A site made of an exposed loop and the helices beside it poses a mixed chemical problem. Its backbone and polar side chains need hydrogen-bond partners in exchange for the water they lose, while its nonpolar surfaces need a close fit. Here such a site belonged to the cell envelope biogenesis protein OmpA from Enterobacterales, and the binder was an antibody Fv.

Target sequence, possibly a single domain of the protein: MANFSRAQIETQIRAQLVREGIPDDVARSAAGRGADHYLSRPNATIASSIAIAKTYAKPLKRVKGKPDRPHVPGRRMGRR

Starting Fv: VH: QITLKESGPTLVKPTQTLTLTCTVSGFSLTSSAVHWIRQPPGKALEWLGVINHNDLKGYNAAFMSRLTITKDNSKNQVVLTMNNMDPVDTATYYCARQTEFISGLDYWGQGTLVTVSS VL: DIQMTQSPSSLSASVGDRVTITCKASQDILEFLAWYQQKPGKAPKLLIYDASNRATGVPDRFSGSGYGTDFTFTISSLQPEDIATYFCQQTYDTPYTFGQGTKLEIK

A model of the two together, with the target as the first chain:
Amino acid sequence: MANFSRAQIETQIRAQLVREGIPDDVARSAAGRGADHYLSRPNATIASSIAIAKTYAKPLKRVKGKPDRPHVPGRRMGRR
Amino acid sequence: QITLKESGPTLVKPTQTLTLTCTVSGFSLTSSAVHWIRQPPGKALEWLGVINHNDLKGYNAAFMSRLTITKDNSKNQVVLTMNNMDPVDTATYYCARQTEFISGLDYWGQGTLVTVSS
Amino acid sequence: DIQMTQSPSSLSASVGDRVTITCKASQDILEFLAWYQQKPGKAPKLLIYDASNRATGVPDRFSGSGYGTDFTFTISSLQPEDIATYFCQQTYDTPYTFGQGTKLEIK
Repeated sequence: MANFSRAQIETQIRAQLVREGIPDDVARSAAGRGADHYLSRPNATIASSIAIAKTYAKPLKRVKGKPDRPHVPGRRMGRR
Repeated sequence: QITLKESGPTLVKPTQTLTLTCTVSGFSLTSSAVHWIRQPPGKALEWLGVINHNDLKGYNAAFMSRLTITKDNSKNQVVLTMNNMDPVDTATYYCARQTEFISGLDYWGQGTLVTVSS
Repeated sequence: DIQMTQSPSSLSASVGDRVTITCKASQDILEFLAWYQQKPGKAPKLLIYDASNRATGVPDRFSGSGYGTDFTFTISSLQPEDIATYFCQQTYDTPYTFGQGTKLEIK
């Protein structure tokens, strides 16, 4: 089947991020962003979605400037 | 053997609607995307739009008001419709495949030259 | 729209030369760039996808590199059959724009 559900896409991306050494809680959040990419971009592949997910798995400089705040709050649409 | 072939009229009058059909063989439209690209004579390639295996569409905003892409998976056909043609739309029109594994366009049709003239 | 600027617009080189063509994106496109070869009267042929991966059947003398906005395409040892126009394409966001092309000639 060429059509993947969101859950299937998230699971595949999350598993790959964990294999590459990303902590599972970060991998779960990043995989949601990867799935958003896959489902919203007509030329997306699983590989490109993993690449996008990795950009969300890295620390942000803005987060370091706000020590009392959690990860970037949900002002972006992503799953948490 | 993977092939794509564009078919349709080669001469169109200004204001008329262009309809081109991309007939594919050797792969399924349920597992690949098809893009439309044009190239005016002697000029750069211009991306028009895409329909992917999930029927998600994307269009170049410059053409969005007059461009429609549809497909029929069982007929192995992807159809481009472009309204209100103008002489500046004279170009070779290509359809091209994107597999589910890579972002690039790995197989292209031979192209069809469409001339828009009175 | 993401603009793709190729350099140079044309170049002449001898058989055996190392040839380098660059492509610059107007914004960050990560690795989402493809390179195509187009001979006169023919459709483009995919050479490189995702900045650095050779498409199936593409000879080893063709390579690509880059990330972000600056990308390079290299022919390590130019062959007579490599006479063509070369295009980059960003595959990051619609419209998936092409560069203006680089026409490569043999001296």

All structures and effects on binding were computed predictions, not measurements. Heavy- and light-chain residues carry the prefixes H: and L:, and unprefixed residues belong to the target. Numbering runs sequentially along each chain rather than following an antibody scheme.

In the starting design, which served as the first running best, H:Val50, H:Asn52 and H:Leu56 gathered around Pro42 in the target's loop. H:Gln98, L:Thr91 and L:Tyr96 hydrogen-bonded to Asn43, and L:Asp93 formed a salt bridge with Arg41. L:Leu30 and L:Phe32 lay against the helical surface from Ser48 to Thr55.

The first candidate, H:p.Glu100Tyr, replaced a CDR-H3 glutamate that only grazed Ala2 and Thr45. Computed binding went down. The variant could not be placed reliably on the target, so contacts offered no explanation, although an aromatic ring may have been too bulky here.

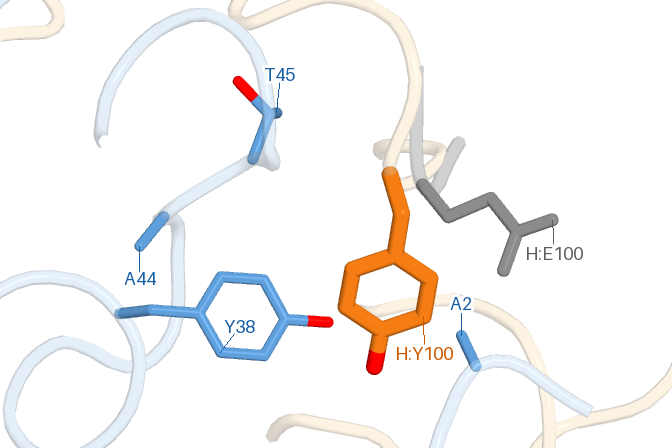
H:p.Glu100Tyr is shown near Ala2, Tyr38, Ala44 and Thr45, with the old side chain gray, the new one orange and target residues blue. Here and below, any dashes link polar atoms that lie close in one sampled model; a bond that most other predictions lack is treated as absent in the text.

In the same loop, H:p.Ile102Pro changed a residue in marginal contact with Thr45. Predicted binding was much weaker, and no dependable bound arrangement emerged. Proline restricts the backbone and removes its amide hydrogen, so the mutation may have distorted CDR-H3 even though the isoleucine itself touched little.

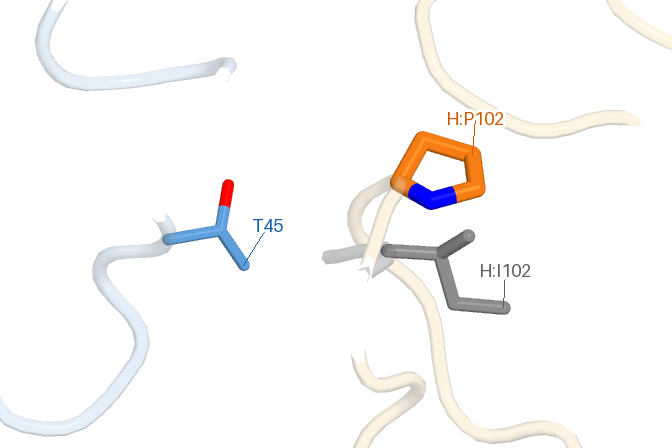
H:p.Ile102Pro is overlaid on the earlier design's pose, beside Thr45.

H:p.Gln98Phe/L:p.Tyr92Phe altered both chains. H:Gln98 had rested against Asn43 and hydrogen-bonded to its backbone, while the backbone of L:Tyr92 had bonded to Arg41. The pair was predicted to destabilize the complex severely, and its geometry was uncertain. A phenylalanine side chain cannot replace glutamine's hydrogen bond, which made the heavy-chain mutation a plausible cause, but this candidate did not separate the two.

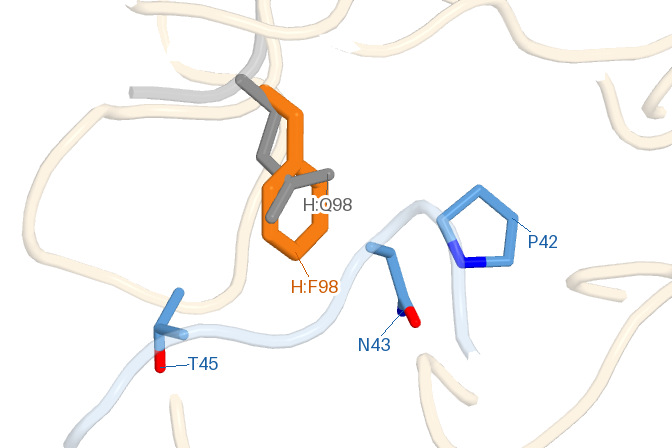
H:p.Gln98Phe is superimposed on the earlier pose with Pro42, Asn43 and Thr45.

In H:p.Phe101Trp/L:p.Thr91Ile, the phenylalanine being replaced had brushed Thr45, and the threonine had hydrogen-bonded to Asn43 through its backbone. Computed binding fell sharply, leaving no trustworthy contacts to inspect. Both replacements were larger, and either might have crowded the binder's loops out of position.

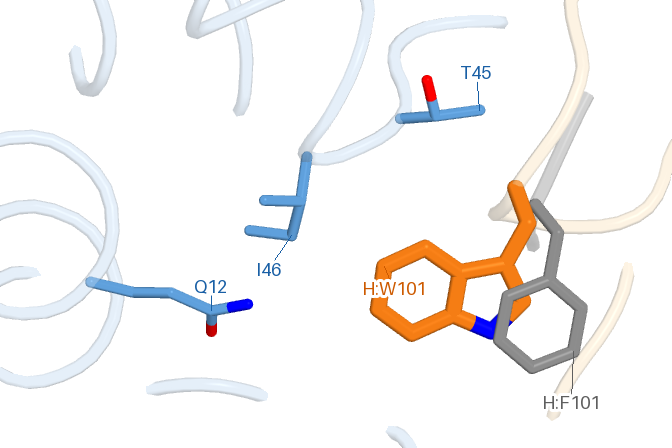
H:p.Phe101Trp is laid onto the earlier pose near Gln12, Thr45 and Ile46.

L:p.Tyr96Trp exchanged the CDR-L3 tyrosine that pressed against Asn43 and hydrogen-bonded to it. This was predicted to impair binding. The variant's position on the target was unresolved, but the larger indole may have needed more room than was available beside Asn43.

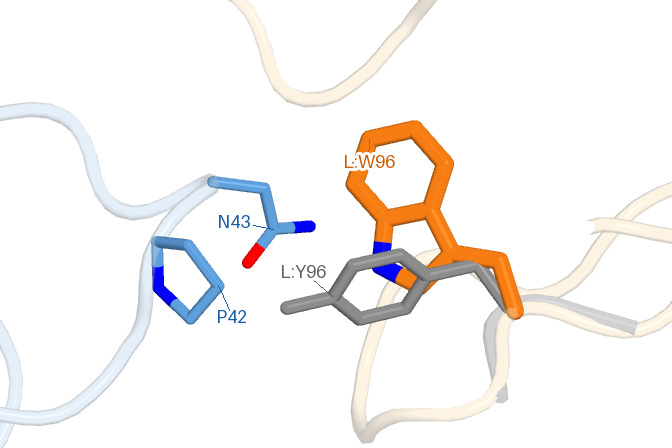
L:p.Tyr96Trp is overlaid on the earlier pose with Pro42 and Asn43.

L:p.Tyr96Thr replaced the same tyrosine, with the same contacts to Asn43. Computed binding went up, and this candidate became the running best. L:Thr96 made no persistent contact with the target, but L:Thr94 now met Asn43, L:Leu30 reached Ala51, and L:Tyr92 lay against Ile52. Together with the tryptophan result, this suggested that a smaller residue let the surrounding light chain settle more closely. A side chain can make a hydrogen bond and still hinder the overall fit.

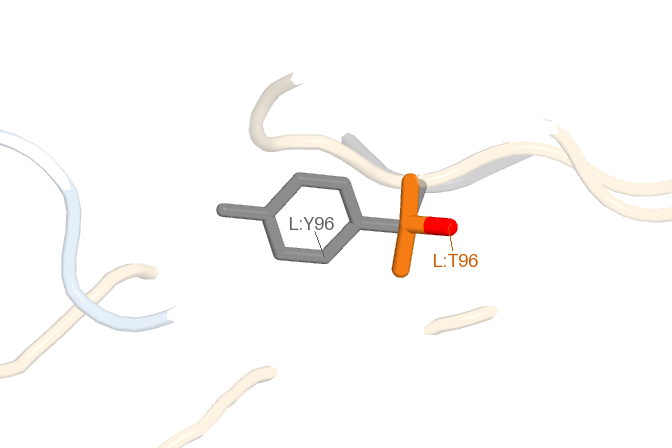
L:p.Tyr96Thr is shown with the old binder laid onto the new pose and no target residue near enough to draw.

With L:Thr96 carried forward, L:p.Glu31Trp changed a CDR-L1 glutamate that scarcely reached Ala51. Predicted binding became far weaker, and the complex had no well-defined arrangement. Either the added bulk or the lost charge could have mattered; the faint original contact did not explain so large an effect.

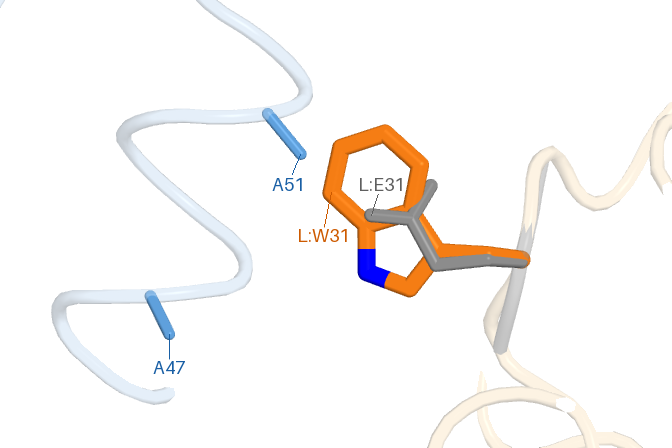
L:p.Glu31Trp is superimposed on the earlier pose beside Ala47 and Ala51.

H:p.Gln98Thr changed only the glutamine that contacted Asn43 and bonded to its backbone. The mutation was predicted to destabilize the complex greatly. No reliable new contacts could be assigned. Threonine is polar but short and branched, so polarity alone was apparently insufficient, and glutamine's reach probably mattered.

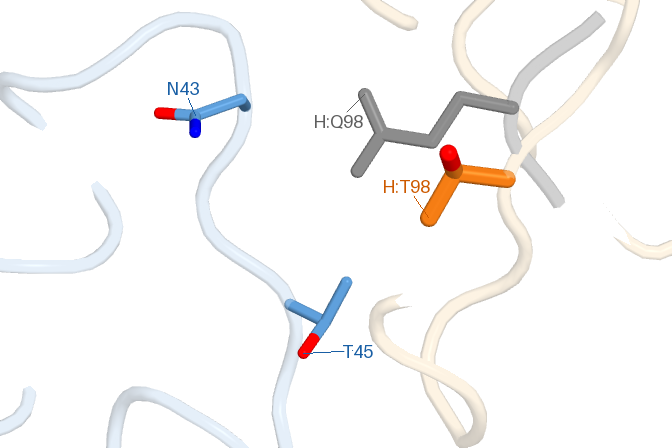
H:p.Gln98Thr is shown with Asn43 and Thr45.

H:p.Glu100Thr/L:p.Glu31Asp replaced two peripheral glutamates. In the running best, H:Glu100 skimmed Thr45 and Ile46, and L:Glu31 lightly touched Ala51. Computed binding dropped steeply, with no convincing placement of the Fv. Keeping the negative charge at L:31 was therefore not enough to protect this pair, although the loss could not be assigned to either mutation.

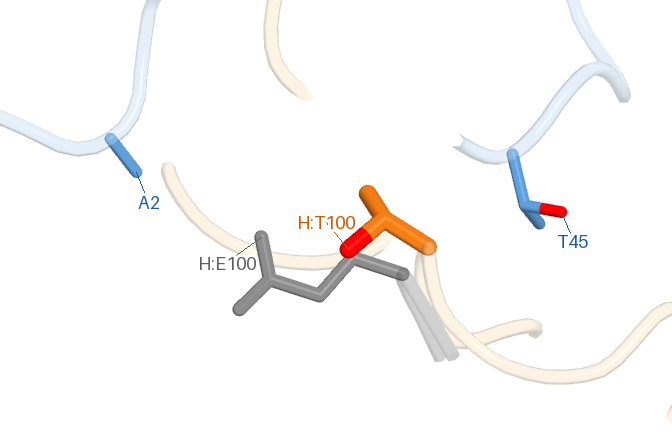
H:p.Glu100Thr is laid onto the earlier pose near Ala2 and Thr45.

L:p.Phe32Asn put a small amide in place of the ring that covered Ser48 and Ala51. It was predicted to impair binding severely, and the bound geometry became uncertain. Asparagine offers little nonpolar surface and is costly to bury without hydrogen-bond partners, so this helical patch probably needed a hydrophobic cover.

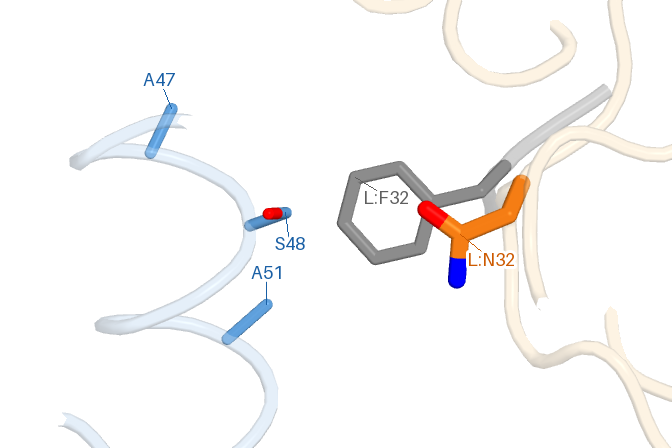
L:p.Phe32Asn is overlaid on the earlier pose with Ala47, Ser48 and Ala51.

The next candidate was H:p.Leu56Ile/L:p.Tyr92Phe. H:Leu56 had stretched across Ser40, Arg41 and Pro42, while L:Tyr92 now rested on Ile52 and Pro73. Predicted binding was weaker. H:Ile56 kept Pro42 and reached Leu39 but gave up Ser40 and Arg41, and L:Phe92 retained only Ile52. Isoleucine branches closer to the backbone than leucine and may have followed the target's surface less well, though the missing tyrosine hydroxyl could also have contributed.

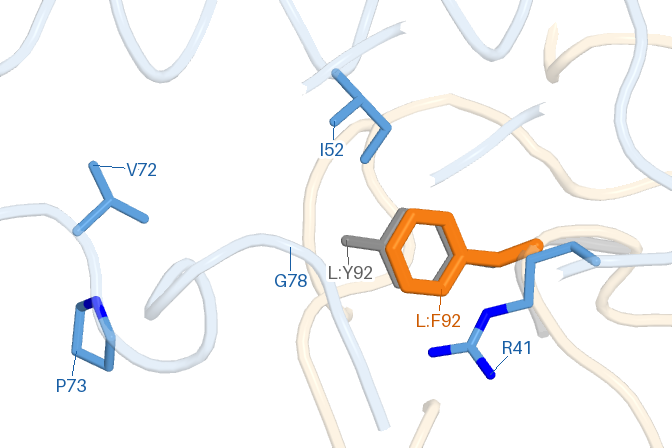
L:p.Tyr92Phe is shown among Arg41, Ile52, Val72, Pro73 and Gly78.

L:p.Tyr92Leu substituted an aliphatic side chain for that tyrosine against Ile52 and Pro73. The mutation was predicted to stabilize the complex, and it joined L:Thr96 in the running best. Leucine kept the Ile52 contact and lost Pro73, and the Fv shifted on the target. Because phenylalanine had kept the same partner, that contact alone did not explain the gain. The smaller leucine may have allowed a better overall seating.

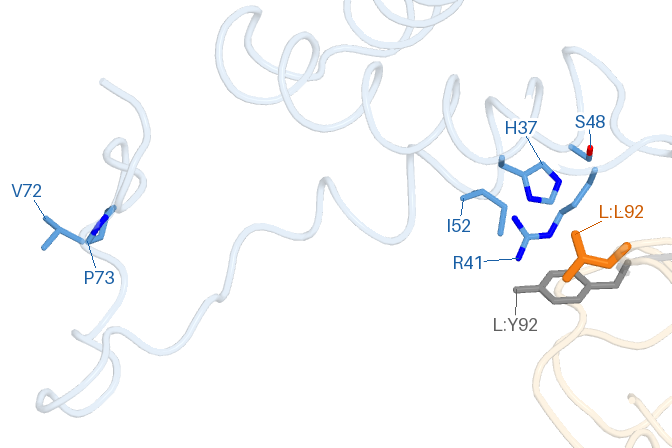
L:p.Tyr92Leu is shown with His37, Arg41, Ser48, Ile52, Val72 and Pro73.

On that background came H:p.Glu100Val/L:p.Phe32Leu. The glutamate had made only glancing contact with Thr45 and Ile46, and the phenylalanine had covered Ser48 and Ala51. Predicted binding was stronger, so both mutations entered the running best.

L:Leu32 preserved the ring's contacts, consistent with a need for nonpolar surface there. H:Val100 formed a backbone-to-backbone hydrogen bond with Ile46, and H:Phe101 did likewise with Ala47. H:His53 gained packing against Tyr38 and H:Gln98 against Thr45, while packing was lost between L:Leu92 and Ile52, L:Asp93 and Arg41, and L:Thr94 and Pro42. Valine favors an extended backbone and may have helped CDR-H3 align with the target. However, similarly branched threonine had fared badly in a different pairing, and neither of the present mutations was tested alone.

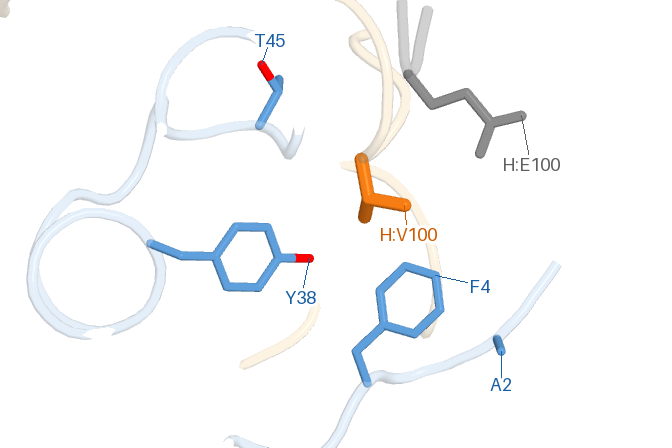
H:p.Glu100Val is shown near Ala2, Phe4, Tyr38 and Thr45.

H:p.Asn52Met/L:p.Leu30Phe involved both the loop and the helix of the site. H:Asn52 had leaned on Pro42 and hydrogen-bonded to its backbone, and L:Leu30 had nestled among Ala51, Ile52 and Thr55. Computed binding went down a long way, and no secure binding mode remained. Methionine cannot donate asparagine's hydrogen bond, and a rigid phenyl ring may have fitted the helix poorly. Either or both could have been responsible.

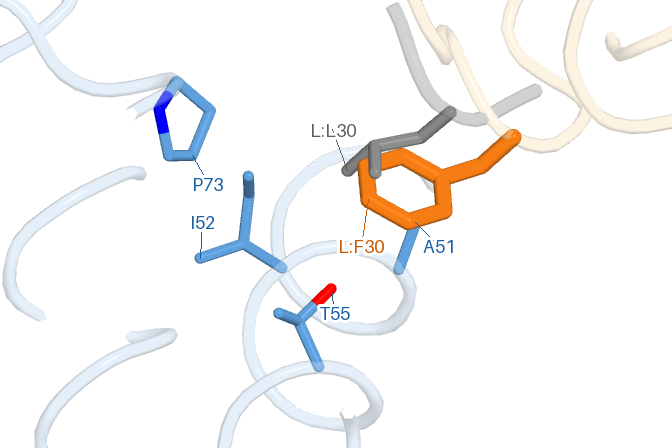
L:p.Leu30Phe is shown with Ala51, Ile52, Thr55 and Pro73.

H:p.Asn52Gly/H:p.Gln98Tyr replaced the amides that bonded to the backbones of Pro42 and Asn43 and lay against Pro42 and Thr45, respectively. The pair was predicted to impair binding and was not kept. H:Gly52 hardly reached Pro42, while H:Tyr98 contacted Asn43 and Thr45 without the hydrogen bond. H:His53 moved from Tyr38 to Asn3, H:Val100 met Tyr38, and H:Phe101 gained packing on Ile46 but lost its backbone bond to Ala47. L:Leu32 also lost Ala51. The new packing apparently did not repay the missing hydrogen bonds, though each mutation's share remained unknown.

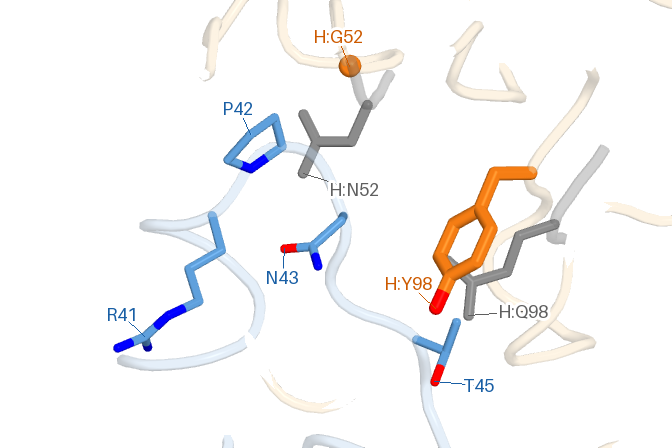
H:p.Asn52Gly/H:p.Gln98Tyr is shown with Arg41, Pro42, Asn43 and Thr45.

The best design overall thus carried H:p.Glu100Val/L:p.Phe32Leu/L:p.Tyr92Leu/L:p.Tyr96Thr, and its predicted binding was far stronger than that of the start, with a confidently modelled interface.

Its sequence was: VH: QITLKESGPTLVKPTQTLTLTCTVSGFSLTSSAVHWIRQPPGKALEWLGVINHNDLKGYNAAFMSRLTITKDNSKNQVVLTMNNMDPVDTATYYCARQTVFISGLDYWGQGTLVTVSS VL: DIQMTQSPSSLSASVGDRVTITCKASQDILELLAWYQQKPGKAPKLLIYDASNRATGVPDRFSGSGYGTDFTFTISSLQPEDIATYFCQQTLDTPTTFGQGTKLEIK

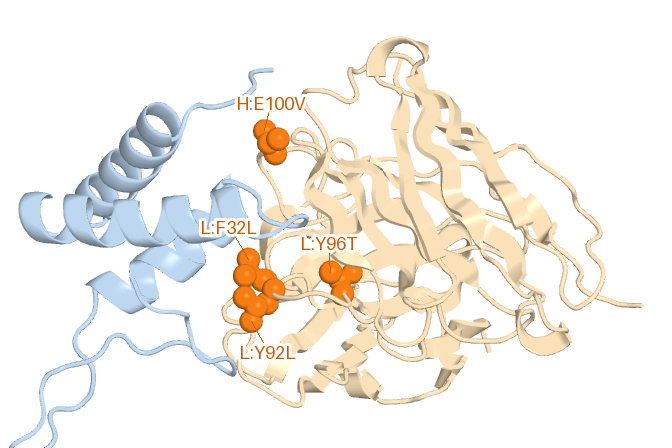
The whole final complex is shown with the target pale blue, the binder pale orange and the side chains that differ from the start as orange spheres.

For this target, the predictions favored a binder that hydrogen-bonded to the exposed backbone. The amides of H:Asn52 and H:Gln98 served Pro42 and Asn43, and the main chain of H:Val100 and H:Phe101 paired with Ile46 and Ala47. Further polar links joined H:Ser103 to Thr45, the L:Thr91 backbone to Asn43, and acidic L:Asp93 to Arg41. Around them, H:Val50 and H:Leu56 enclosed Pro42, H:His53 met Tyr38, and H:Phe101 lay against Phe4.

On the light chain, the predictions favored medium-sized nonpolar side chains, with leucines at L:30 and L:32 against the helix and another at L:92, together with a small residue at L:96. They disfavored tryptophan at L:31 or L:96, tyrosine at H:100, proline at H:102, polar asparagine at L:32, and every candidate that gave up the amide at H:52 or H:98.